# Tuning a nanobody against 6-carboxy-5,6,7,8-tetrahydropterin synthase

The target is the bacterial enzyme 6-carboxy-5,6,7,8-tetrahydropterin synthase. Its site combines helices, strands and a loop, and the binder is a 117-residue nanobody. All structures and outcomes here are computed rather than measured, so real binding may differ.

Target sequence: MFSLQTETSFDAAHFLPDHPGLCRNLHGHRWRVVLEIAGADLQTAGAARGMLCDFAEVKAALKRITEKIDHKLLYEAASLAPETLAALQNEGFTLFELPFRPTAEELARWFYRAMSEAGFAPARVWVYETPENCAAYWE

Starting nanobody: QLQLVESGGGLVQAGGSLRLSCTASGSAKFMGWFRQGPGKEREFVASIRVATGKTYYVDSVKGRFTISRDNAKNTLYLQMNSLKSEDTAVYYCAAGTMDDGILKLHWGKGTRVTVSS

In silico complex, binder last:
Amino acid sequence: MFSLQTETSFDAAHFLPDHPGLCRNLHGHRWRVVLEIAGADLQTAGAARGMLCDFAEVKAALKRITEKIDHKLLYEAASLAPETLAALQNEGFTLFELPFRPTAEELARWFYRAMSEAGFAPARVWVYETPENCAAYWE
Amino acid sequence: QLQLVESGGGLVQAGGSLRLSCTASGSAKFMGWFRQGPGKEREFVASIRVATGKTYYVDSVKGRFTISRDNAKNTLYLQMNSLKSEDTAVYYCAAGTMDDGILKLHWGKGTRVTVSS
């Protein structure tokens, strides 16, 4: 078996609706996303000969996904009133709605699924909310 | 491009009633009304979430204004009762949609409401 690992980071604000502690408050992180791809077969021809995947292709795809949420406020659907959403947008902020509470665990699953939909074979995704704290998702 | 067309504005005496309508050309996650009085900034009036019907009101209109929606016609209504001179404004229909997760706001051209004392 062979595996590749690559990573990227993005900056995003979030909050956890209905959380009893400090994460209820709007705050931000520099998030780190680590992706593992695994497989048994290397490519046998072309520019990617001897590779499981081209790192440049994998990293570009991962960056396209992080760019969707980079420098944005991530919020769960229905967790902000329409007047609050309009006020934030009036100030020039970009808001990204998610169908789930934007936890490290849910983001790890979201990235895993997005990479799978992009035609890659993710083995595992880690999302670091801080340098010390991460959540992982695999299937 | 979502299009929003308001109607129903006009001149009304204080204490009177008026009903605003807004027809949307497509689906939205939420719809609402904002207003802009003379020399003032645009302010929120009322909104409704399309999927659940949950409503929101600014405090100054609670008990006097009712927002509602006809799902079949894609039409938003604002029933305005017990009107006051401070309700005089241009009323704008607004709708929120998502484009690949990103919130987009759409605005109508507005309909004028004048409340005479």
């Amino acid at each position: 078996m062979f595996s590749l690992q690559t990573e990227t980071s993005f900056d995003a604000a979030h909050f956890l609706p209905d959380h009893p502690g400090l994460c209820r408050n709007l705050h931000g992180h520099r998030w780190r996303v680590v992706l593992e791809i695994a497989g048994a077969d290397l490519q046998t021809a072309g520019a990617a000969r001897g590779m499981l995947c081209d790192f440049a292709e994998v990293k570009a795809a991962l960056k396209r996904i992080t760019e969707k949420i980079d420098h944005k406020l991530l919020y769960e659907a229905a967790s902000l009133a329409p007047e609050t959403l309009a006020a934030l947008q009036n100030e020039g902020f970009t808001l990204f709605e998610l169908p789930f509470r934007p936890t490290a665990e849910e983001l790890a699953r979201w990235f895993y699924r997005a990479m799978s939909e992009a035609g890659f074979a993710p083995a595992r995704v880690w999302v670091y909310e801080t340098p010390e704290n991460c959540a992982a998702y695999w299937e | 491009q979502l299009q929003l067309v308001e109607s129903g504005g006009g001149l009304v005496q204080a204490g009177g009633s008026l009903r605003l309508s807004c027809t949307a050309s497509g689906s939205a996650k939420f719809m609402g009304w904002f207003r802009q009085g003379p020399g003032k900034e645009r302010e929120f009036v009322a909104s409704i979430r399309v999927a659940t019907g949950k409503t929101y009101y600014v405090d100054s209109v609670k008990g006097r204004f009712t927002i509602s929606r006809d799902n079949a016609k894609n039409t938003l209504y604002l029933q305005m009762n017990s009107l006051k001179s401070e309700d005089t404004a241009v009323y704008y229909c607004a709708a929120g949609t998502m484009d690949d997760g990103i919130l987009k706001l759409h605005w109508g051209k507005g309909t004028r409401v004048t409340v005479s004392s």

Numbering runs sequentially along each chain, without an antibody scheme. On the target, loop residues Ala78, Leu80 and Ala81 lead into a helix bearing Pro82, Glu83, Leu85, Ala86 and Gln89. A strand carries Thr94 through Glu97, with Lys68, Lys72 and Tyr75 nearby.

Each candidate makes one change to the current lead, which is initially the starting nanobody.

## K104W

Binder Lys104, which only grazes target Gln89, becomes tryptophan. Is this candidate expected to bind less well than the current lead?

Prediction: Yes, less well. It cannot be placed reliably on the target, so contacts do not explain the loss.

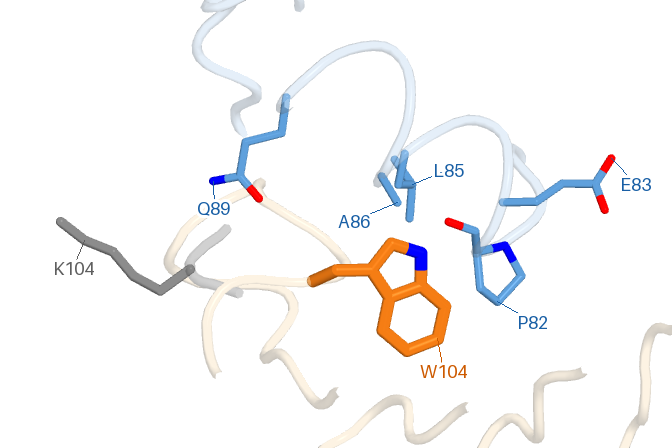
K104W laid onto the earlier design's pose, with the old side chain gray, the new one orange, and target residues including Ala86 and Gln89 blue. Each close-up shows one of several predicted models, with close polar atoms joined by dashes; the description keeps to bonds found in a majority of the models.

## L105Q

Binder Leu105 rests against target Ala86 and becomes glutamine. In which direction, if any, does predicted binding move?

Prediction: Downward. No dependable pose emerges, but a polar amide is probably a poor partner for alanine's methyl group.

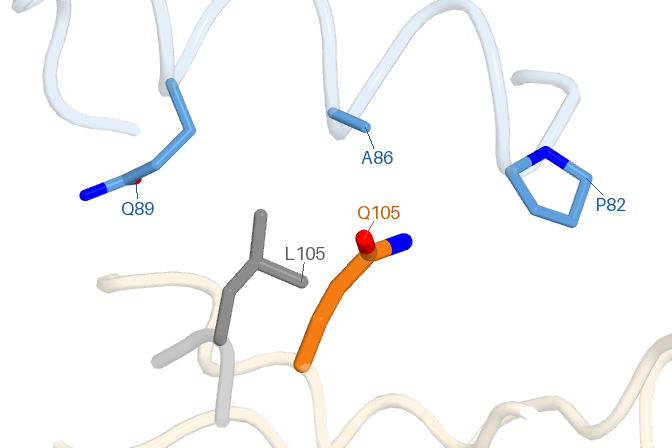
L105Q beside target Pro82, Ala86 and Gln89.

## R49S

Binder Arg49 touches target Ala78 and Pro82 and hydrogen-bonds to the Leu80 backbone. Does serine here raise, lower or preserve modelled binding?

Prediction: It lowers it. The new contacts are uncertain, though serine may be too short to reach the target loop.

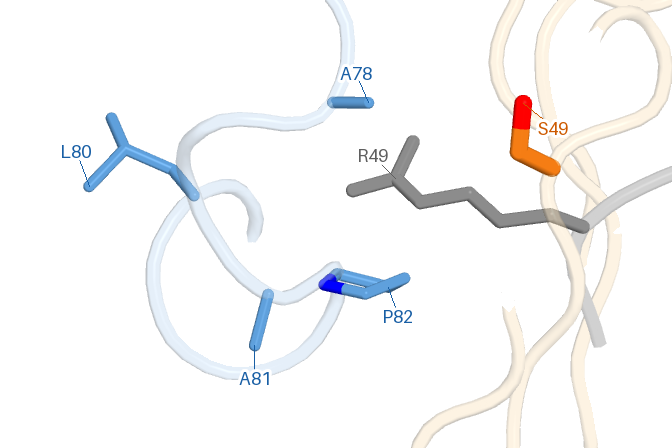
R49S with target Ala78, Leu80 and Pro82.

## F30Y

Binder Phe30 lies against target Pro82 and Leu85. Suppose it were tyrosine: would we expect a poorer binder?

Prediction: Yes, a poorer one. The pose is unresolved, but the added hydroxyl may be hard to accommodate against this nonpolar patch.

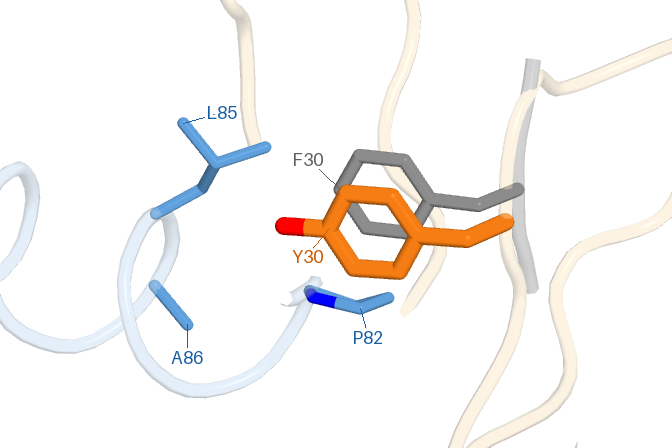
F30Y near target Pro82, Leu85 and Ala86.

## S47Q

Binder Ser47, in contact with target Pro82, becomes the longer glutamine. Does this improve predicted binding?

Prediction: It appears not; binding worsens. Without a trustworthy pose, crowding against the proline ring is only a plausible explanation.

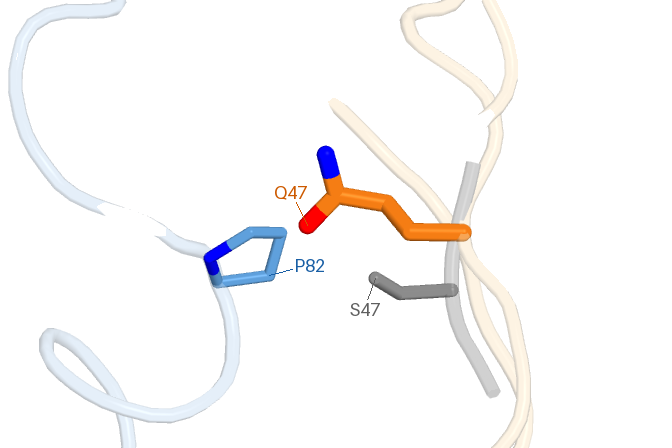
S47Q beside target Pro82.

## L103P

Binder Leu103 touches target Leu85, Gln89 and Leu95, while its backbone hydrogen-bonds to Gln89 and the Leu95 backbone. Is a proline candidate expected to bind less well?

Prediction: Yes, less well. Its placement is uncertain. Proline lacks an amide hydrogen and restricts the backbone, so it may disrupt pairing with the target strand as well as sacrificing leucine's packing.

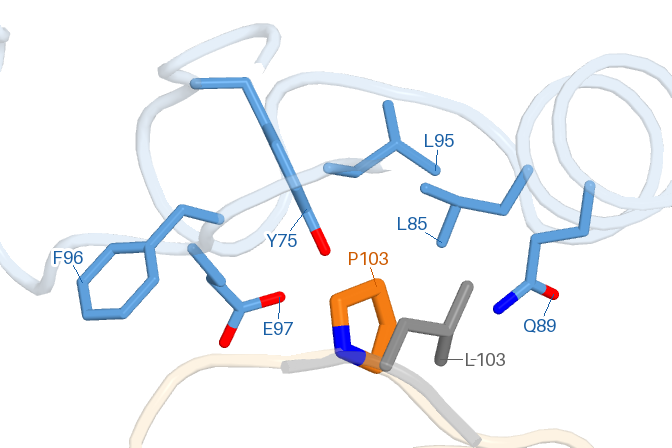
L103P with target Leu85, Gln89 and Leu95.

## I102V

Binder Ile102 contacts target Lys72, Thr94 and Phe96 and becomes valine, one carbon smaller. Which way, if at all, does modelled binding shift?

Prediction: Upward, and this candidate becomes the current lead. Val102 touches only target Phe96. The smaller branched side chain may sit more comfortably beside the strand, suggesting that fit matters more than touching many neighbors.

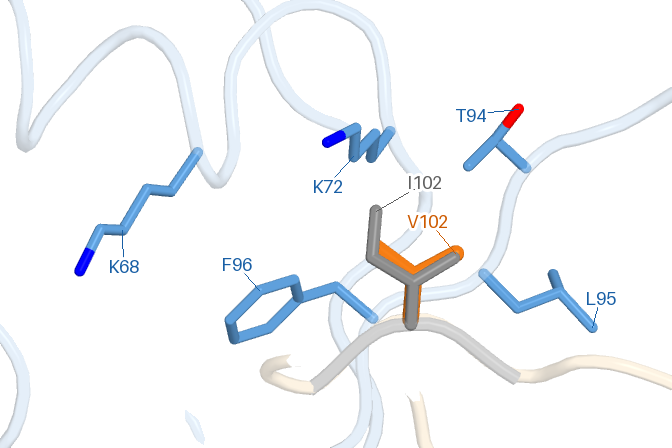
I102V with target Lys72, Thr94 and Phe96.

## F30Y alongside Val102

In the new lead, binder Phe30 still meets target Pro82 and Leu85. Does tyrosine now raise, lower or preserve predicted binding?

Prediction: It lowers it sharply. Again no reliable pose results, and the hydroxyl seems unwelcome in either background.

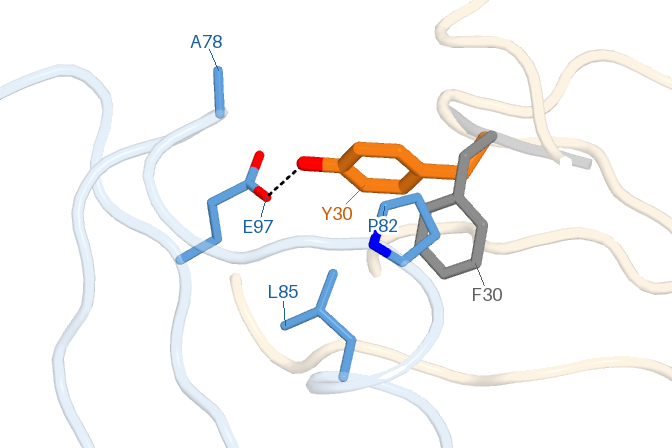
F30Y with target Ala78, Pro82, Leu85 and Glu97.

## Y56M

Binder Tyr56 leans on target Ala81 and Pro82, where loop meets helix. With methionine here, would we expect a poorer binder?

Prediction: No, a better one, and Y56M joins the current lead. Met56 contacts target Ala81 alone. A flexible nonpolar chain may follow this corner more easily than a rigid ring.

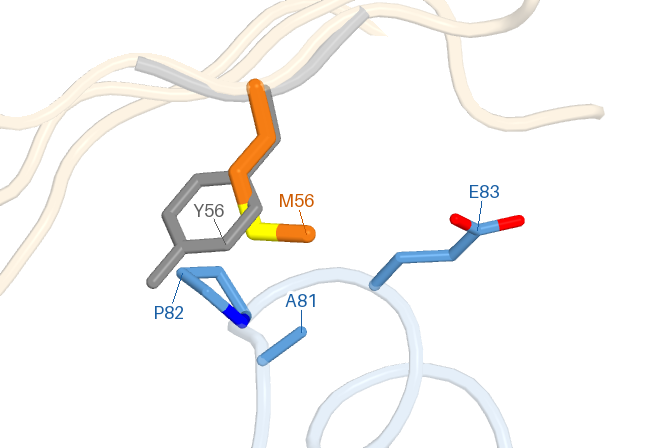
Y56M beside target Ala81, Pro82 and Glu83.

## S47K

Binder Ser47, still against target Pro82, becomes lysine. Is modelled binding improved?

Prediction: It appears not; binding worsens greatly. The complex cannot be modelled with confidence. Since glutamine also fares poorly, limited room is a likelier common cause than charge.

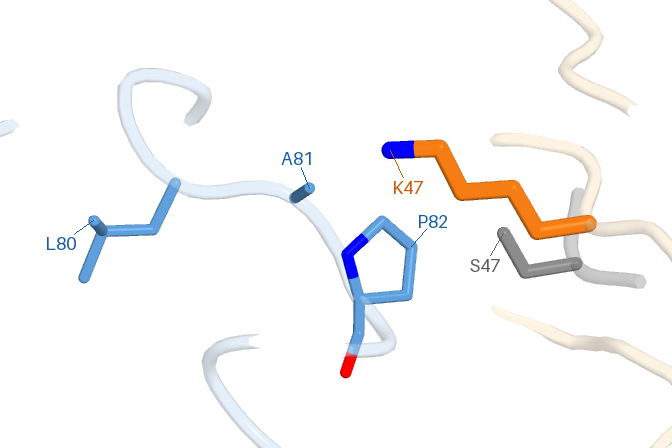
S47K near target Leu80, Ala81 and Pro82.

## F30A

Binder Phe30, whose ring meets target Pro82 and Leu85, becomes alanine. Is this candidate expected to bind less well than the current lead?

Prediction: Yes, far less well. No convincing pose appears, but a methyl group probably leaves the patch uncovered. Together with tyrosine's results, this suggests a need for nonpolar bulk without a polar tip.

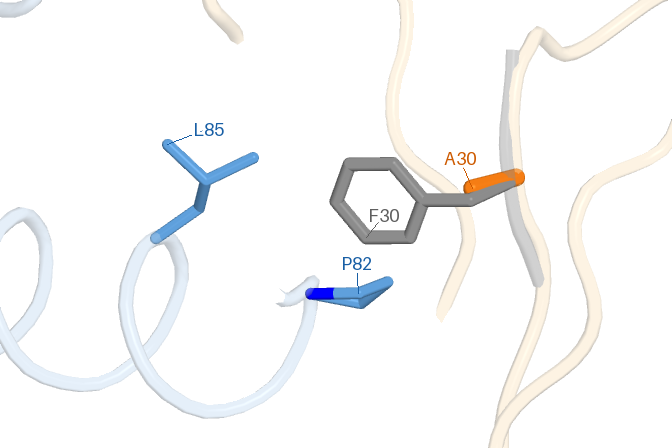
F30A laid onto the earlier design's pose, with target Pro82 and Leu85.

## L103K

Binder Leu103 now nestles against target Leu85 and Leu95, keeping its backbone hydrogen bonds to Gln89 and Leu95. In which direction, if any, does lysine move predicted binding?

Prediction: Steeply downward. The resulting contacts are uncertain. Lysine can make ordinary backbone hydrogen bonds, so the likely trouble is a charge placed between the target's leucines.

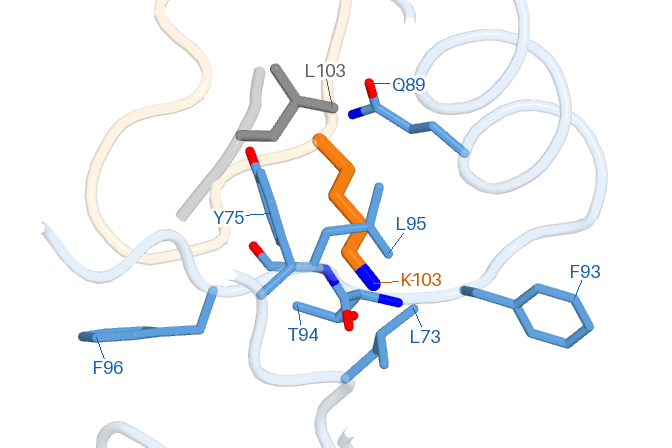
L103K laid onto the earlier design's pose, with target Tyr75, Gln89 and Leu95.

## L105I

In the current lead, binder Leu105 touches target Ala86 and Gln89, and its backbone hydrogen-bonds to Gln89. Does isoleucine raise, lower or preserve computed binding?

Prediction: It raises it, and L105I is carried forward. Ile105 keeps the same contacts, so they do not explain the gain. Unlike glutamine it remains nonpolar, and its branching may suit the helix surface.

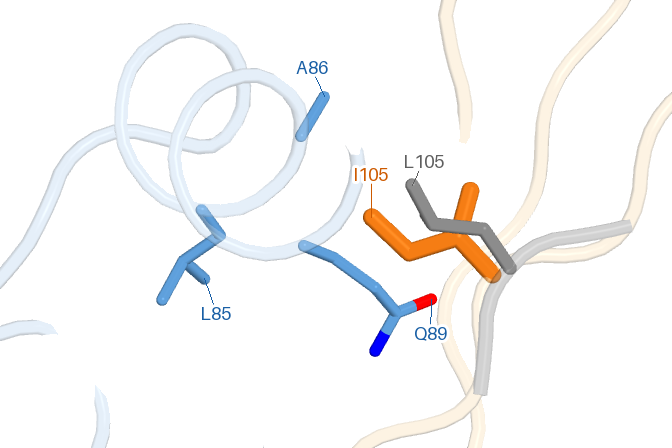
L105I beside target Leu85, Ala86 and Gln89.

## M98L

Binder Met98 lies against target Glu97. Suppose leucine took its place: would we expect a poorer binder?

Prediction: No, a better one, so M98L enters the current lead. Leu98 touches the same glutamate. Being less flexible, it may give up less freedom on settling into place.

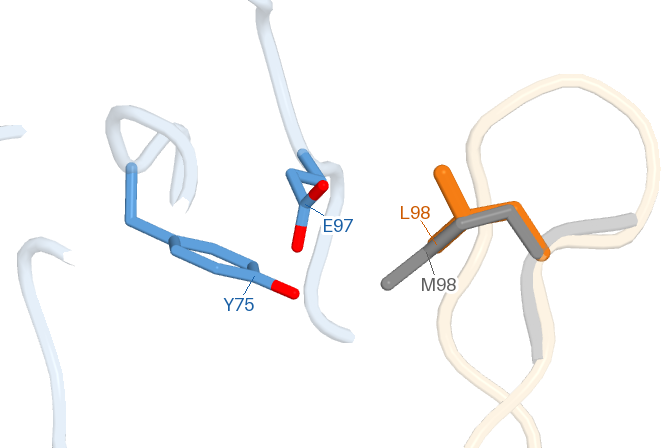
M98L with target Tyr75 and Glu97.

## R49Y

Binder Arg49 still contacts target Ala78 and Pro82 and hydrogen-bonds to the Leu80 backbone. Does tyrosine improve predicted binding?

Prediction: It appears not; little changes, and the current lead keeps arginine. Tyr49 reproduces both the packing and the hydrogen bond. Given serine's result, reach combined with a hydrogen-bonding tip seems more important than charge.

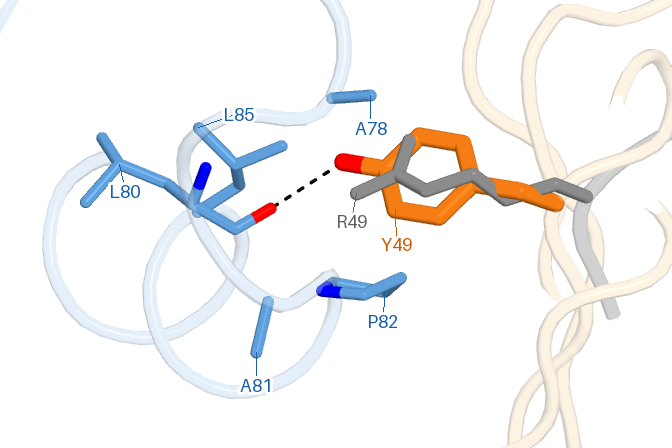
R49Y with target Ala78, Leu80 and Pro82.

## L98Y

Binder Leu98, resting on target Glu97, becomes tyrosine. Is this candidate expected to bind less well?

Prediction: Yes, much less well. Tyr98 touches Glu97 and hydrogen-bonds to it, but binder Lys29 loses its salt bridge to that glutamate, and binder Arg49 loses contact with target Ala78. The bulky ring apparently disrupts more than its new bond repays.

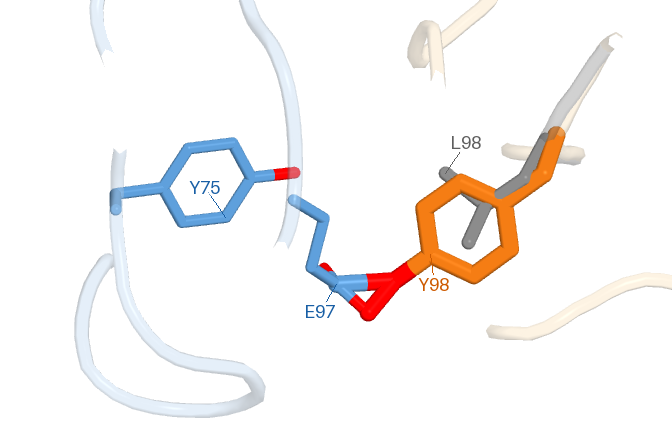
L98Y beside target Tyr75 and Glu97.

## L98K

Binder Leu98, in contact with the negatively charged target Glu97, becomes lysine. Which way, if at all, does modelled binding move?

Prediction: Downward, so leucine stays. Lys98 touches Glu97 without forming a salt bridge. It may pay for partly burying a charge beside a glutamate that binder Lys29 already engages.

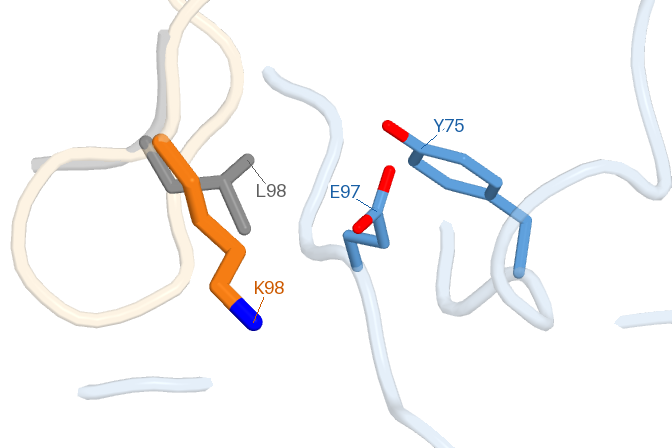
L98K near target Tyr75 and Glu97.

## The resulting nanobody

The best design overall carries I102V/Y56M/L105I/M98L. It is predicted to bind far better than the start, and its interface is modelled with confidence.

Final sequence: QLQLVESGGGLVQAGGSLRLSCTASGSAKFMGWFRQGPGKEREFVASIRVATGKTMYVDSVKGRFTISRDNAKNTLYLQMNSLKSEDTAVYYCAAGTLDDGVLKIHWGKGTRVTVSS

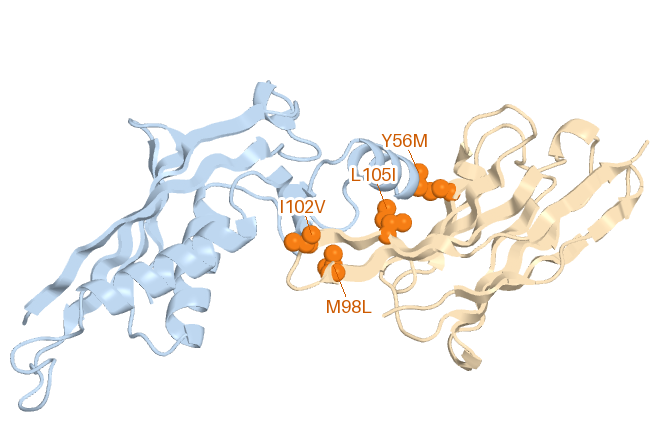
The whole final complex, with the target pale blue, the binder pale orange and the changed side chains as orange spheres.

## What this target wants

Along the target strand, the predictions favor backbone pairing of binder Gly101 with target Glu97 and binder Leu103 with target Leu95. Branched nonpolar side chains accompany it: binder Leu98 on target Glu97, Val102 on target Phe96, and Leu103 on target Leu85 and Leu95. Binder Lys29 and Asp100 form salt bridges to target Glu97 and Lys68 respectively, though neither is varied here.

Around the target helix and loop, the predictions favor a binder with phenylalanine at 30, a small serine at 47, a flexible methionine at 56 and a nonpolar isoleucine at 105. Position 49 accepts arginine or tyrosine, both long enough to hydrogen-bond to the target's Leu80 backbone. Binder Phe34 and Phe44, also unvaried, rest on target Ala86 and Glu83.

The binder changes they disfavor are tyrosine or alanine at 30, long side chains at 47, serine at 49, tyrosine or lysine at 98, proline or lysine at 103, tryptophan at 104 and glutamine at 105. Overall, they favor modest reshaping of nonpolar contacts while the backbone hydrogen bonds and salt bridges stay intact.